Target, a kinesin light chain from Omphalotaceae: MLEEEVLLLRKQVIGEQHPNTLTSINNLAMTYHHRGKLEEAEKLGEEVVLLCKQAIGEHHPKTLTSMNNLASIYHTCGKLQEANQLKKQLLLLST

Starting antibody Fv, with heavy (HC) and light (LC) chains each numbered sequentially: VH: EVQLVQSGAEVKKPGESLKISCKGSGYGFTLLLIHWVRQAPGQRLEWMGSIRSLGSRTAYNQKFKDRFVFSLDTSVSTAYLQISSLKAEDTAVYYCAREGLLTMQYWGQGTTVTVSS VL: DIQMTQSPSSVSASVGDRVTITCSASQGVDRYVNWYQQKPGKAPKLLIYHASSLQSGVPSRFSGSGSGTDFTLTISSLQPEDFATYYCQYSYGFRVTFGGGTKLEIK

Predicted structure:
């Protein structure tokens, strides 16, 4: 609830692609993950990884964090192939 | 700001095909869900489905799994709705909308399609 | 699939009246219900999101409430510009269902 309002305010004030907006999306994805809202957590987690890669690059620490969080979401959703694929990609990018 | 601009009105005959475009603005337009919504004259809004570029995630309302195809061209920030084998019952206004947060926050102006002999 | 049943299908009211429109889900939908206003010949406009949150730029006379299966949209003091059709919508993940709509006519 509060995180959702913060995200919408940040989108309005500083734009959808600003790093702080991207952080808000990632935090909300993990909040949905924690609350068991797995379909939405997956949707947001996928969106933030791609937005981060485009806005700040795939090697950026925030991008790597978003990828790790998405892997955790996939794992909880039982999408083990997707989780493993992402973990392999994360290892390659973390050098 | 996010703006969605749809292609112009179409007048078609039964059996023909058409392709409606929905051009968006803003960074990553096709990364978020683009919804298609139909409204026949005097009728309710009907969700047709949605699409985004990630994993070619496409969801169709079962009513629209035949003859209706969603696609994207990410290089020009455009979503498309293709309707084949048009029928008179396809006469409607077709809207695109970009998802906000579990909402349809931004809407195109609508594309009026008339199918008649 | 989740069904959204909206009532009434139409209502006539006077400027200044309080108007309440309801929407019932066939299953529990938490708070993932939105409300839209559509004026003739125009695209729908988001009014209320997630049951009770007011979209930016929407007048405060509009309010929403509910969770689970029963939801309401209230206009506290009807204005002439509120003539429109109103739709509730369930939206979660990759699934969307609209209600049948309520046409609000000004007497």
């Amino acid at each position: 609830m509060l995180e959702e309002e913060v995200l919408l305010l940040r989108k309005q004030v500083i734009g959808e692609q600003h790093p702080n907006t991207l952080t808000s999306i990632n935090n909300l994805a993990m909040t949905y993950h924690h609350r068991g809202k797995l379909e939405e957590a997956e949707k947001l987690g996928e969106e933030v990884v791609l937005l981060c890669k485009q806005a700040i690059g795939e090697h950026h620490p925030k991008t790597l964090t978003s990828m790790n969080n998405l892997a955790s979401i996939y794992h909880t959703c039982g999408k083990l192939q997707e989780a493993n694929q992402l973990k392999k990609q994360l290892l390659l990018l973390s050098t | 700001e996010v703006q969605l601009v749809q292609s112009g009105a179409e007048v078609k005959k039964p059996g023909e095909s058409l392709k409606i475009s929905c051009k968006g603005s803003g960074y990553g337009f096709t990364l978020l869900l683009i919804h298609w919504v139909r409204q026949a004259p005097g009728q309710r809004l009907e969700w047709m489905g949605s699409i985004r570029s990630l994993g070619s995630r496409t969801a169709y309302n079962q009513k629209f799994k035949d003859r209706f195809v969603f696609s994207l061209d990410t290089s020009v920030s455009t979503a498309y709705l293709q309707i084949s084998s048009l029928k008179a019952e396809d006469t409607a206004v077709y809207y695109c909308a970009r998802e906000g947060l579990l909402t349809m926050q931004y809407w195109g102006q609508g594309t009026t399609v008339t199918v008649s002999s | 699939d989740i069904q959204m049943t909206q009532s009434p299908s139409s209502v006539s009211a006077s400027v200044g009246d309080r108007v309440t429109i309801t929407c019932s889900a066939s299953q529990g939908v938490d708070r993932y219900v939105n409300w839209y206003q559509q004026k003739p010949g125009k695209a729908p406009k988001l009014l209320i999101y997630h049951a009770s949150s007011l979209q930016s730029g929407v007048p405060s006379r509009f309010s929403g409430s509910g969770s689970g299966t029963d939801f309401t949209l209230t206009i506290s003091s009807l204005q002439p510009e509120d003539f429109a059709t109103y739709y509730c919508q369930y939206s979660y993940g990759f699934r969307v269902t609209f209600g049948g709509g309520t046409k609000l006519e000004i007497k």

All structures and binding outcomes here were computed, not measured.

## Round 1

Per the model, binding after HC R98→G + LC H50→T + LC Y92→F moved sharply downward. The starting residues had formed a salt bridge with target E16 (R98) and lain against target E4 (H50) and K37, E39 and E40 (Y92). The variant had no reliable placement, and no single swap could be blamed.

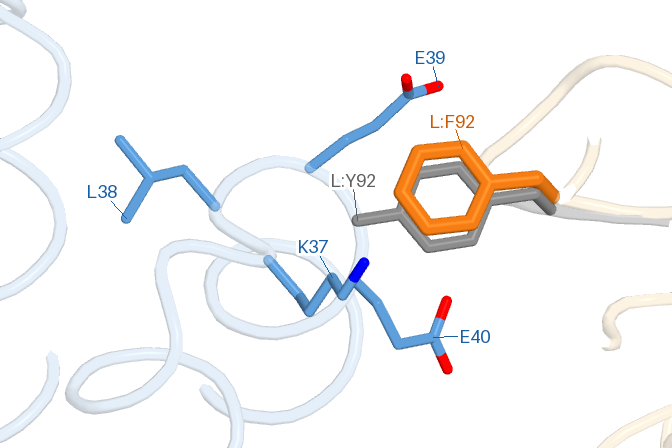
LC Y92→F near target K37, E39 and E40, with the old side chain gray, the new one orange and the target blue. These views use one predicted model apiece and draw its polar contacts as dashes; a bond that most other predictions lack is treated as absent in the text.

## Round 2

Once HC R52→W was made, the predicted interaction was severely undermined. This CDR-H2 arginine had paired with target E46 and E47 and hydrogen-bonded to the K43 backbone. Tryptophan adds bulk without charge, probably a poor match for that acidic patch, and no dependable pose emerged.

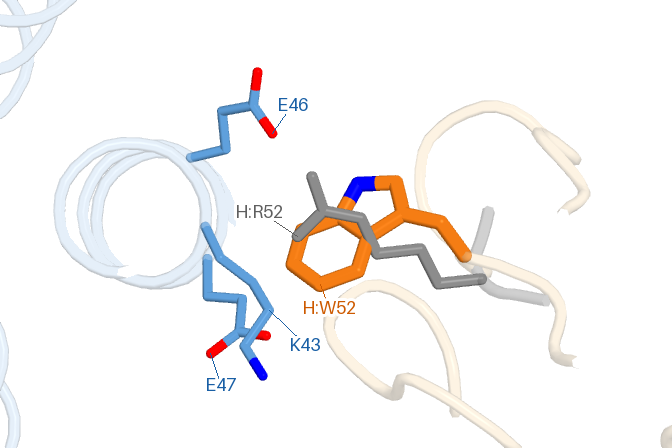
HC R52→W near target K43, E46 and E47.

## Round 3

From what the model said, HC S56→G + HC G100→H greatly enhanced binding, and the pair entered the template. Position 56 made no steady contact either way. In CDR-H3, G100 had only grazed target K11, whereas histidine lay against K11 and hydrogen-bonded to E47. The pose also shifted, bringing HC G28 to target Q17 and HC T30 to L50 and L51, so the gain may have come from reseating the binder.

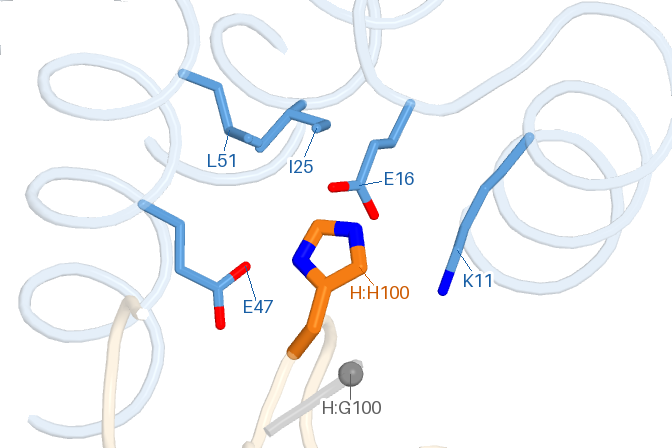
HC G100→H near target K11, E16 and E47.

## Round 4

Introducing HC R52→K gave a steep decline in predicted binding, with no trustworthy pose. In the shifted template, R52 bridged target E42 and E46. Lysine kept the charge, so arginine's reach and broad hydrogen-bonding head probably mattered too.

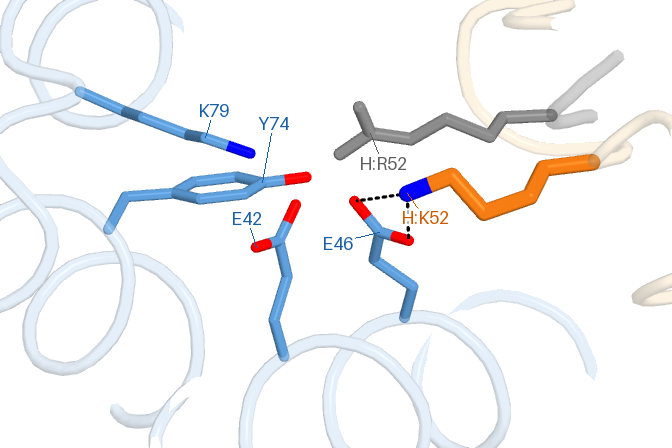
HC R52→K near target E42, E46 and K79.

## Round 5

In this binder, LC S53→Y + LC Y92→S greatly reduced predicted binding. S53 in CDR-L2 had only brushed target E5, and Y92 in CDR-L3 now only brushed E39 and K43. Such light contacts did not explain why the complex became uncertain.

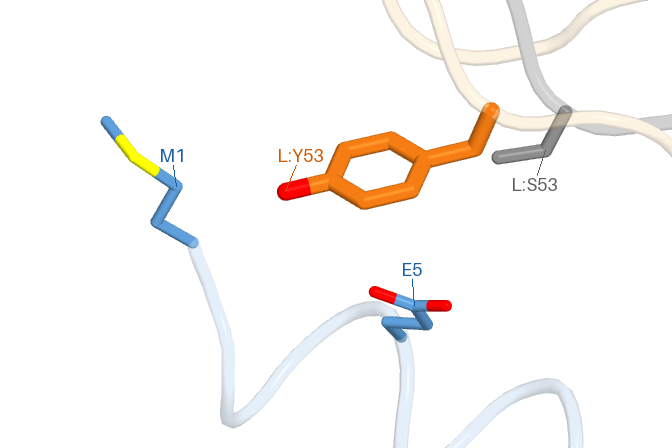
LC S53→Y near target M1 and E5.

## Round 6

The model's verdict on HC G28→S + HC L101→M + LC G93→E was much reduced binding, without a settled pose. The glycines had made backbone hydrogen bonds, G28 to target Q17 and G93 to E39 and K43, while L101 nestled against target L7, L8 and I25. Crowded backbones, a poorer hydrophobic fit or repulsion from target E39 could each have contributed.

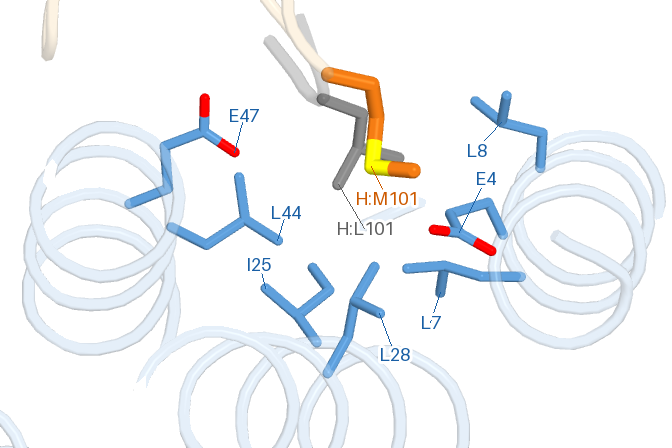
HC L101→M near target L7, L8 and I25.

## Round 7

Modelled binding after HC R57→A moved far downward. This CDR-H2 arginine had rested against target E82 and formed a salt bridge with it. Alanine offers neither the length nor the charge, which likely explained why the binder could no longer be placed reliably.

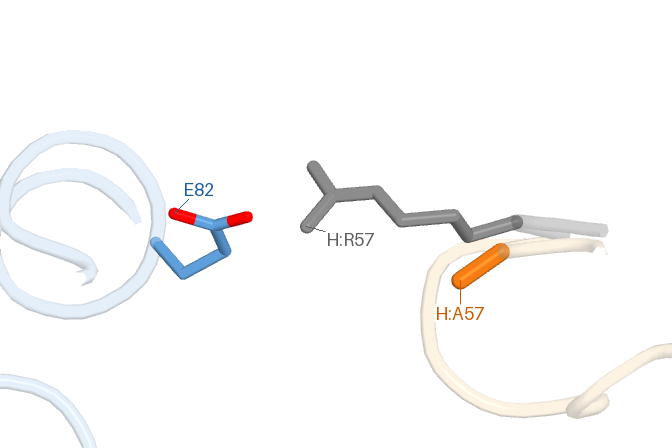
HC R57→A near target E82.

## Round 8

Once HC R57→Q + HC E99→L + LC S56→F was made, the computed interaction was badly undermined and the pose unclear. LC S56 had scarcely reached target Q12. The HC swaps removed the charges that paired R57 with target E82 and E99 with target K43, a plausible cause, though none was isolated.

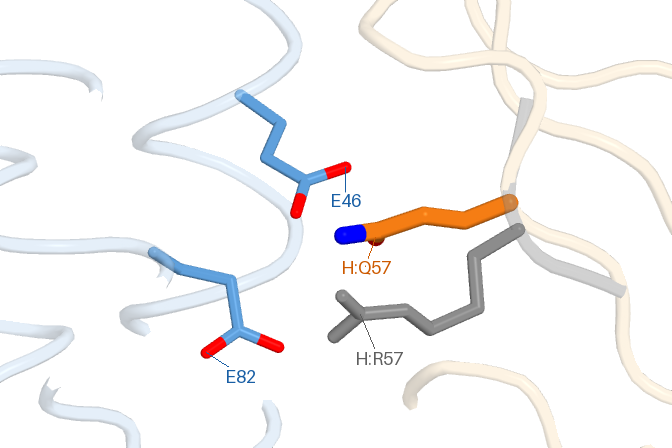
HC R57→Q near target E46 and E82.

## Round 9

By the model's account, LC D30→N + LC S53→Y had little effect on binding, and the template stayed. In CDR-L1, D30 had paired with target K37 but sat near the like-charged E40. Asparagine hydrogen-bonded to E40 instead, perhaps an even trade. Y53 settled against target E5, and its tolerance here cast suspicion on LC Y92→S in round 5.

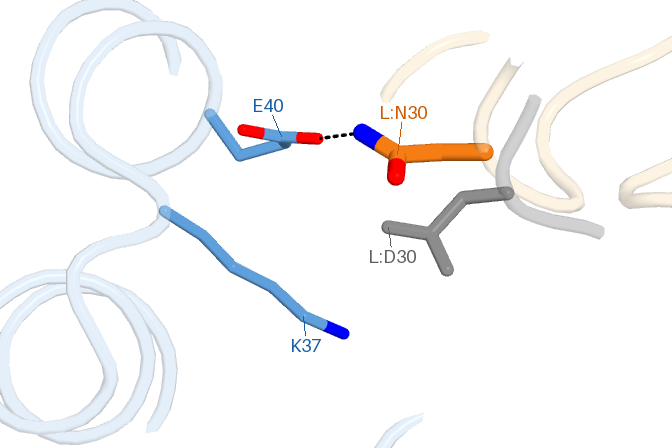
LC D30→N near target K37 and E40.

## Round 10

Introducing HC T103→V gave an improvement in predicted binding, and it joined the template. This CDR-H3 threonine had no steady target contact. Valine just reached target L8, and LC H50 came to rest on target E4. A nonpolar side chain of similar size probably suited the neighboring leucine better.

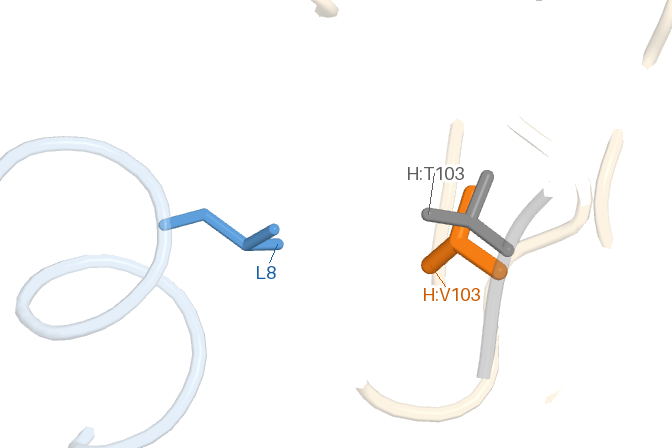
HC T103→V near target L8.

## Round 11

In the model, LC S53→R reduced binding drastically, leaving no credible pose. Serine had only skimmed target E5, and arginine might have been expected to pair with that glutamate. The contacts did not explain the loss.

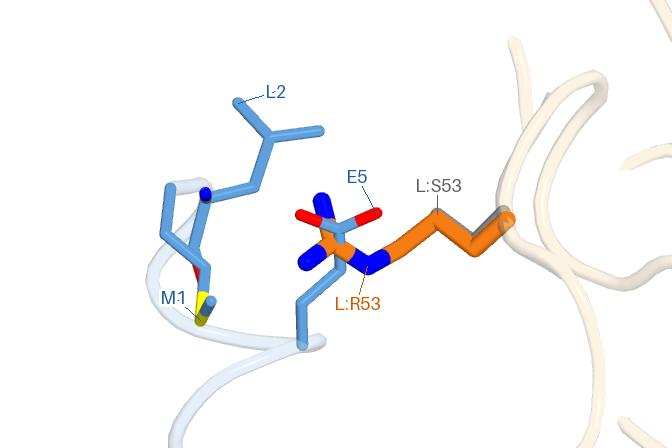
LC S53→R near target M1, L2 and E5.

## Round 12

The computed verdict on HC L101→D + LC D30→S was much weaker binding. D101 gained a salt bridge with target K11, but gave up leucine's packing on L8 and I25 and sat near the like-charged E47. HC Q105 lost its hydrogen bond to target K11, and LC S30 lacked the salt bridge to target K37. Putting charge into a hydrophobic patch was a likely cost, though both swaps could have mattered.

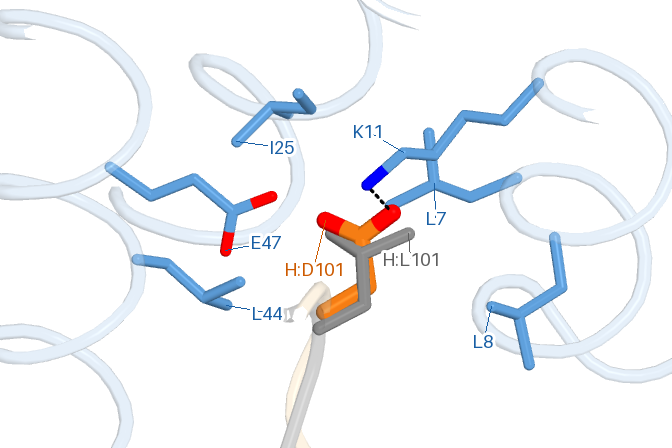
HC L101→D near target L7, K11, I25 and E47.

## Round 13

Per the model, binding after HC R52→Y fell far below the template's, with no dependable pose. Tyrosine can hydrogen-bond but could not replace the salt bridges to target E42 and E46. As with tryptophan and lysine, the result pointed to a need for both arginine's charge and its shape.

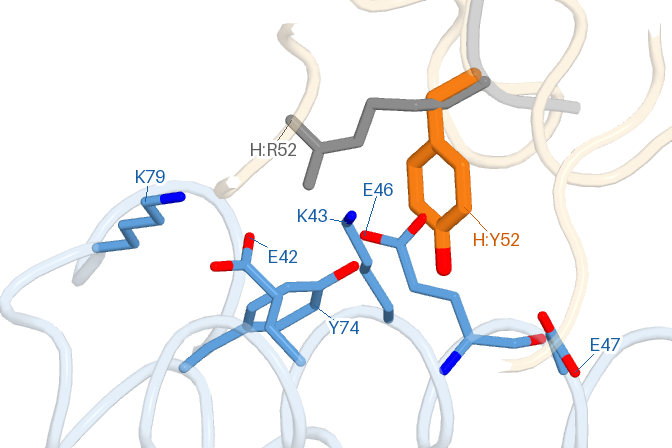
HC R52→Y near target E42, E46 and E47.

## Round 14

With HC G28→S + HC L102→I + LC D30→R in place, the predicted interaction was severely undermined and its geometry uncertain. L102 had fitted among target Y32, E40, K43 and L44, where isoleucine's earlier branch might fit poorly. R30 reversed the charge that had paired with target K37, and S28 altered the glycine bonded to target Q17. Their effects could not be separated.

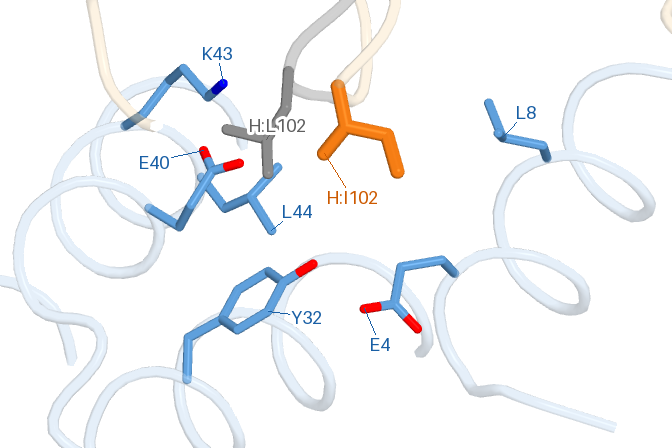
HC L102→I near target Y32, E40, K43 and L44.

## Round 15

From what the model said, HC G55→S + HC H100→G + LC Y92→R enhanced binding, and all three entered the template. S55 newly brushed target E46, and R92 brushed E40 where tyrosine had grazed E39. Restoring G100 gave up histidine's packing and its hydrogen bond to target E47. Meanwhile HC L101 gained target K11 and E16 while leaving L8, and HC L102 gained target E4. Repacking of CDR-H3 may have helped, and the histidine was evidently dispensable in this combination.

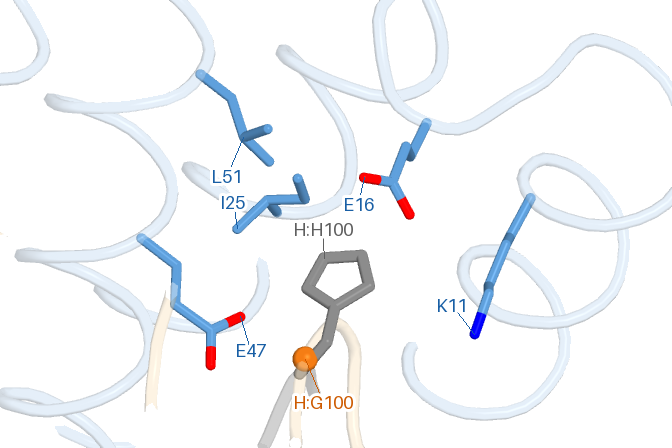
HC H100→G near target K11, E16 and E47.

## Round 16

Introducing HC S53→R + LC G93→Q gave a decline in predicted binding. R53 in CDR-H2 lay against target L50, which serine had hardly reached. However, G93's backbone hydrogen bonds to target E40 and K43 gave way to one with E39, and HC L102 slid from target L7 and L8 toward Y32 and E40. That rearrangement may have outweighed the added packing.

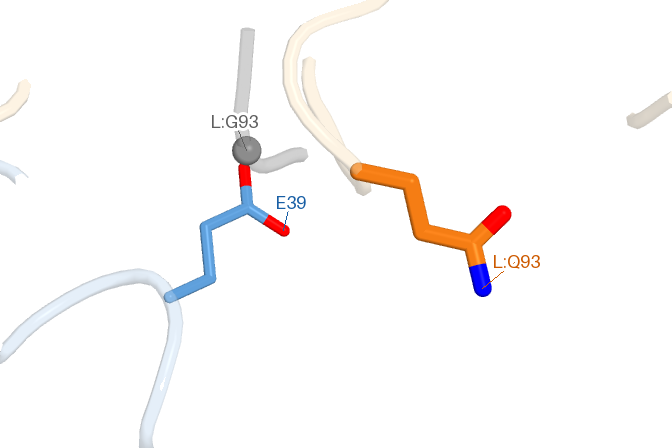
LC G93→Q near target E39.

## Round 17

In this binder, HC L31→Y + LC G93→H sharply reduced modelled binding. Position 31 in CDR-H1 had no steady contact before or after. H93 lay against target E39 and hydrogen-bonded to it, but the backbone bonds to E40 and K43 disappeared, and HC L102 left target L7 and L28. A side chain at 93 again seemed disruptive, though it was never tested alone.

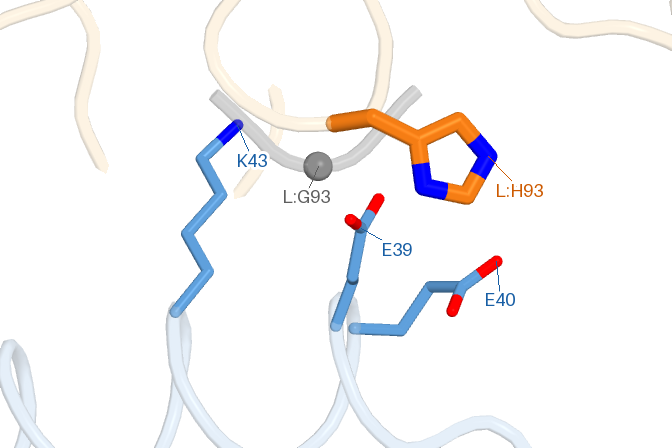
LC G93→H near target E39, E40 and K43.

## Round 18

The model's verdict on HC R98→Q was reduced binding, so the template stayed. Neutral glutamine lost the salt bridge to target E16, and HC L101 and L102 lost packing on target E16, E4 and L7. New CDR-H1 contacts with target L50 and Q54 did not compensate, suggesting that the arginine helped anchor CDR-H3.

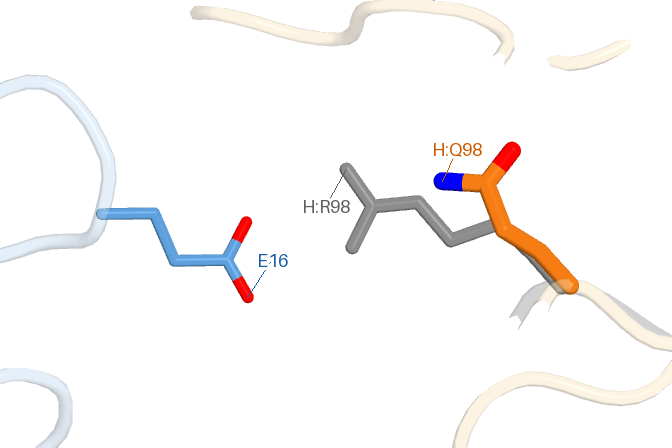
HC R98→Q near target E16.

## Final design

The round 15 template was best overall, with a confidently modelled interface and predicted binding far better than at the start. It carried HC G55→S + HC S56→G + HC T103→V + LC Y92→R.

Final sequence: VH: EVQLVQSGAEVKKPGESLKISCKGSGYGFTLLLIHWVRQAPGQRLEWMGSIRSLSGRTAYNQKFKDRFVFSLDTSVSTAYLQISSLKAEDTAVYYCAREGLLVMQYWGQGTTVTVSS VL: DIQMTQSPSSVSASVGDRVTITCSASQGVDRYVNWYQQKPGKAPKLLIYHASSLQSGVPSRFSGSGSGTDFTLTISSLQPEDFATYYCQYSRGFRVTFGGGTKLEIK

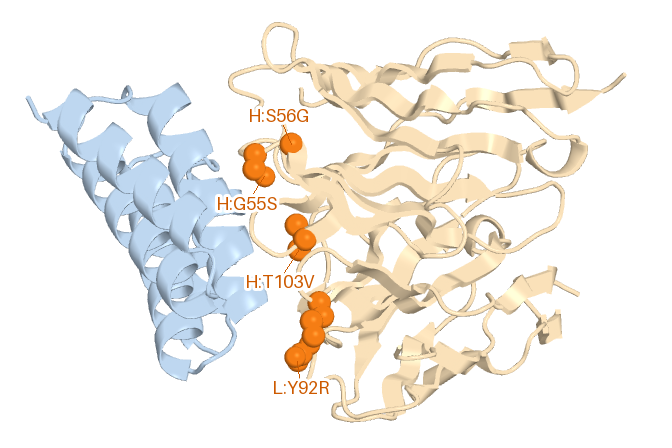
The final complex, with the target pale blue, the binder pale orange and side chains differing from the start as orange spheres.

## What the target wants

The predictions favored hydrophobic contacts surrounded by matched charges. HC L101 and L102 covered target L7, L8, I25, L28 and L44, with a small nonpolar side chain preferred at HC 103. HC L32 and L54 covered the patch around target L50.

Single swaps supported arginine at HC 52 for target E42 and E46, at HC 57 for E82, and at HC 98 for E16. Acidic HC E99 and LC D30 paired with target K43 and K37, though asparagine appeared tolerable at LC 30. Glycine seemed preferable at HC 28 and LC 93, where the backbone made the bonds, but that evidence came only from combined swaps.

The predictions argued against replacing those arginines, even with lysine at HC 52, against arginine at LC 53 and, less directly, against charge at HC 101. New contacts tended not to pay when the CDR-H3 leucines lost their hydrophobic packing.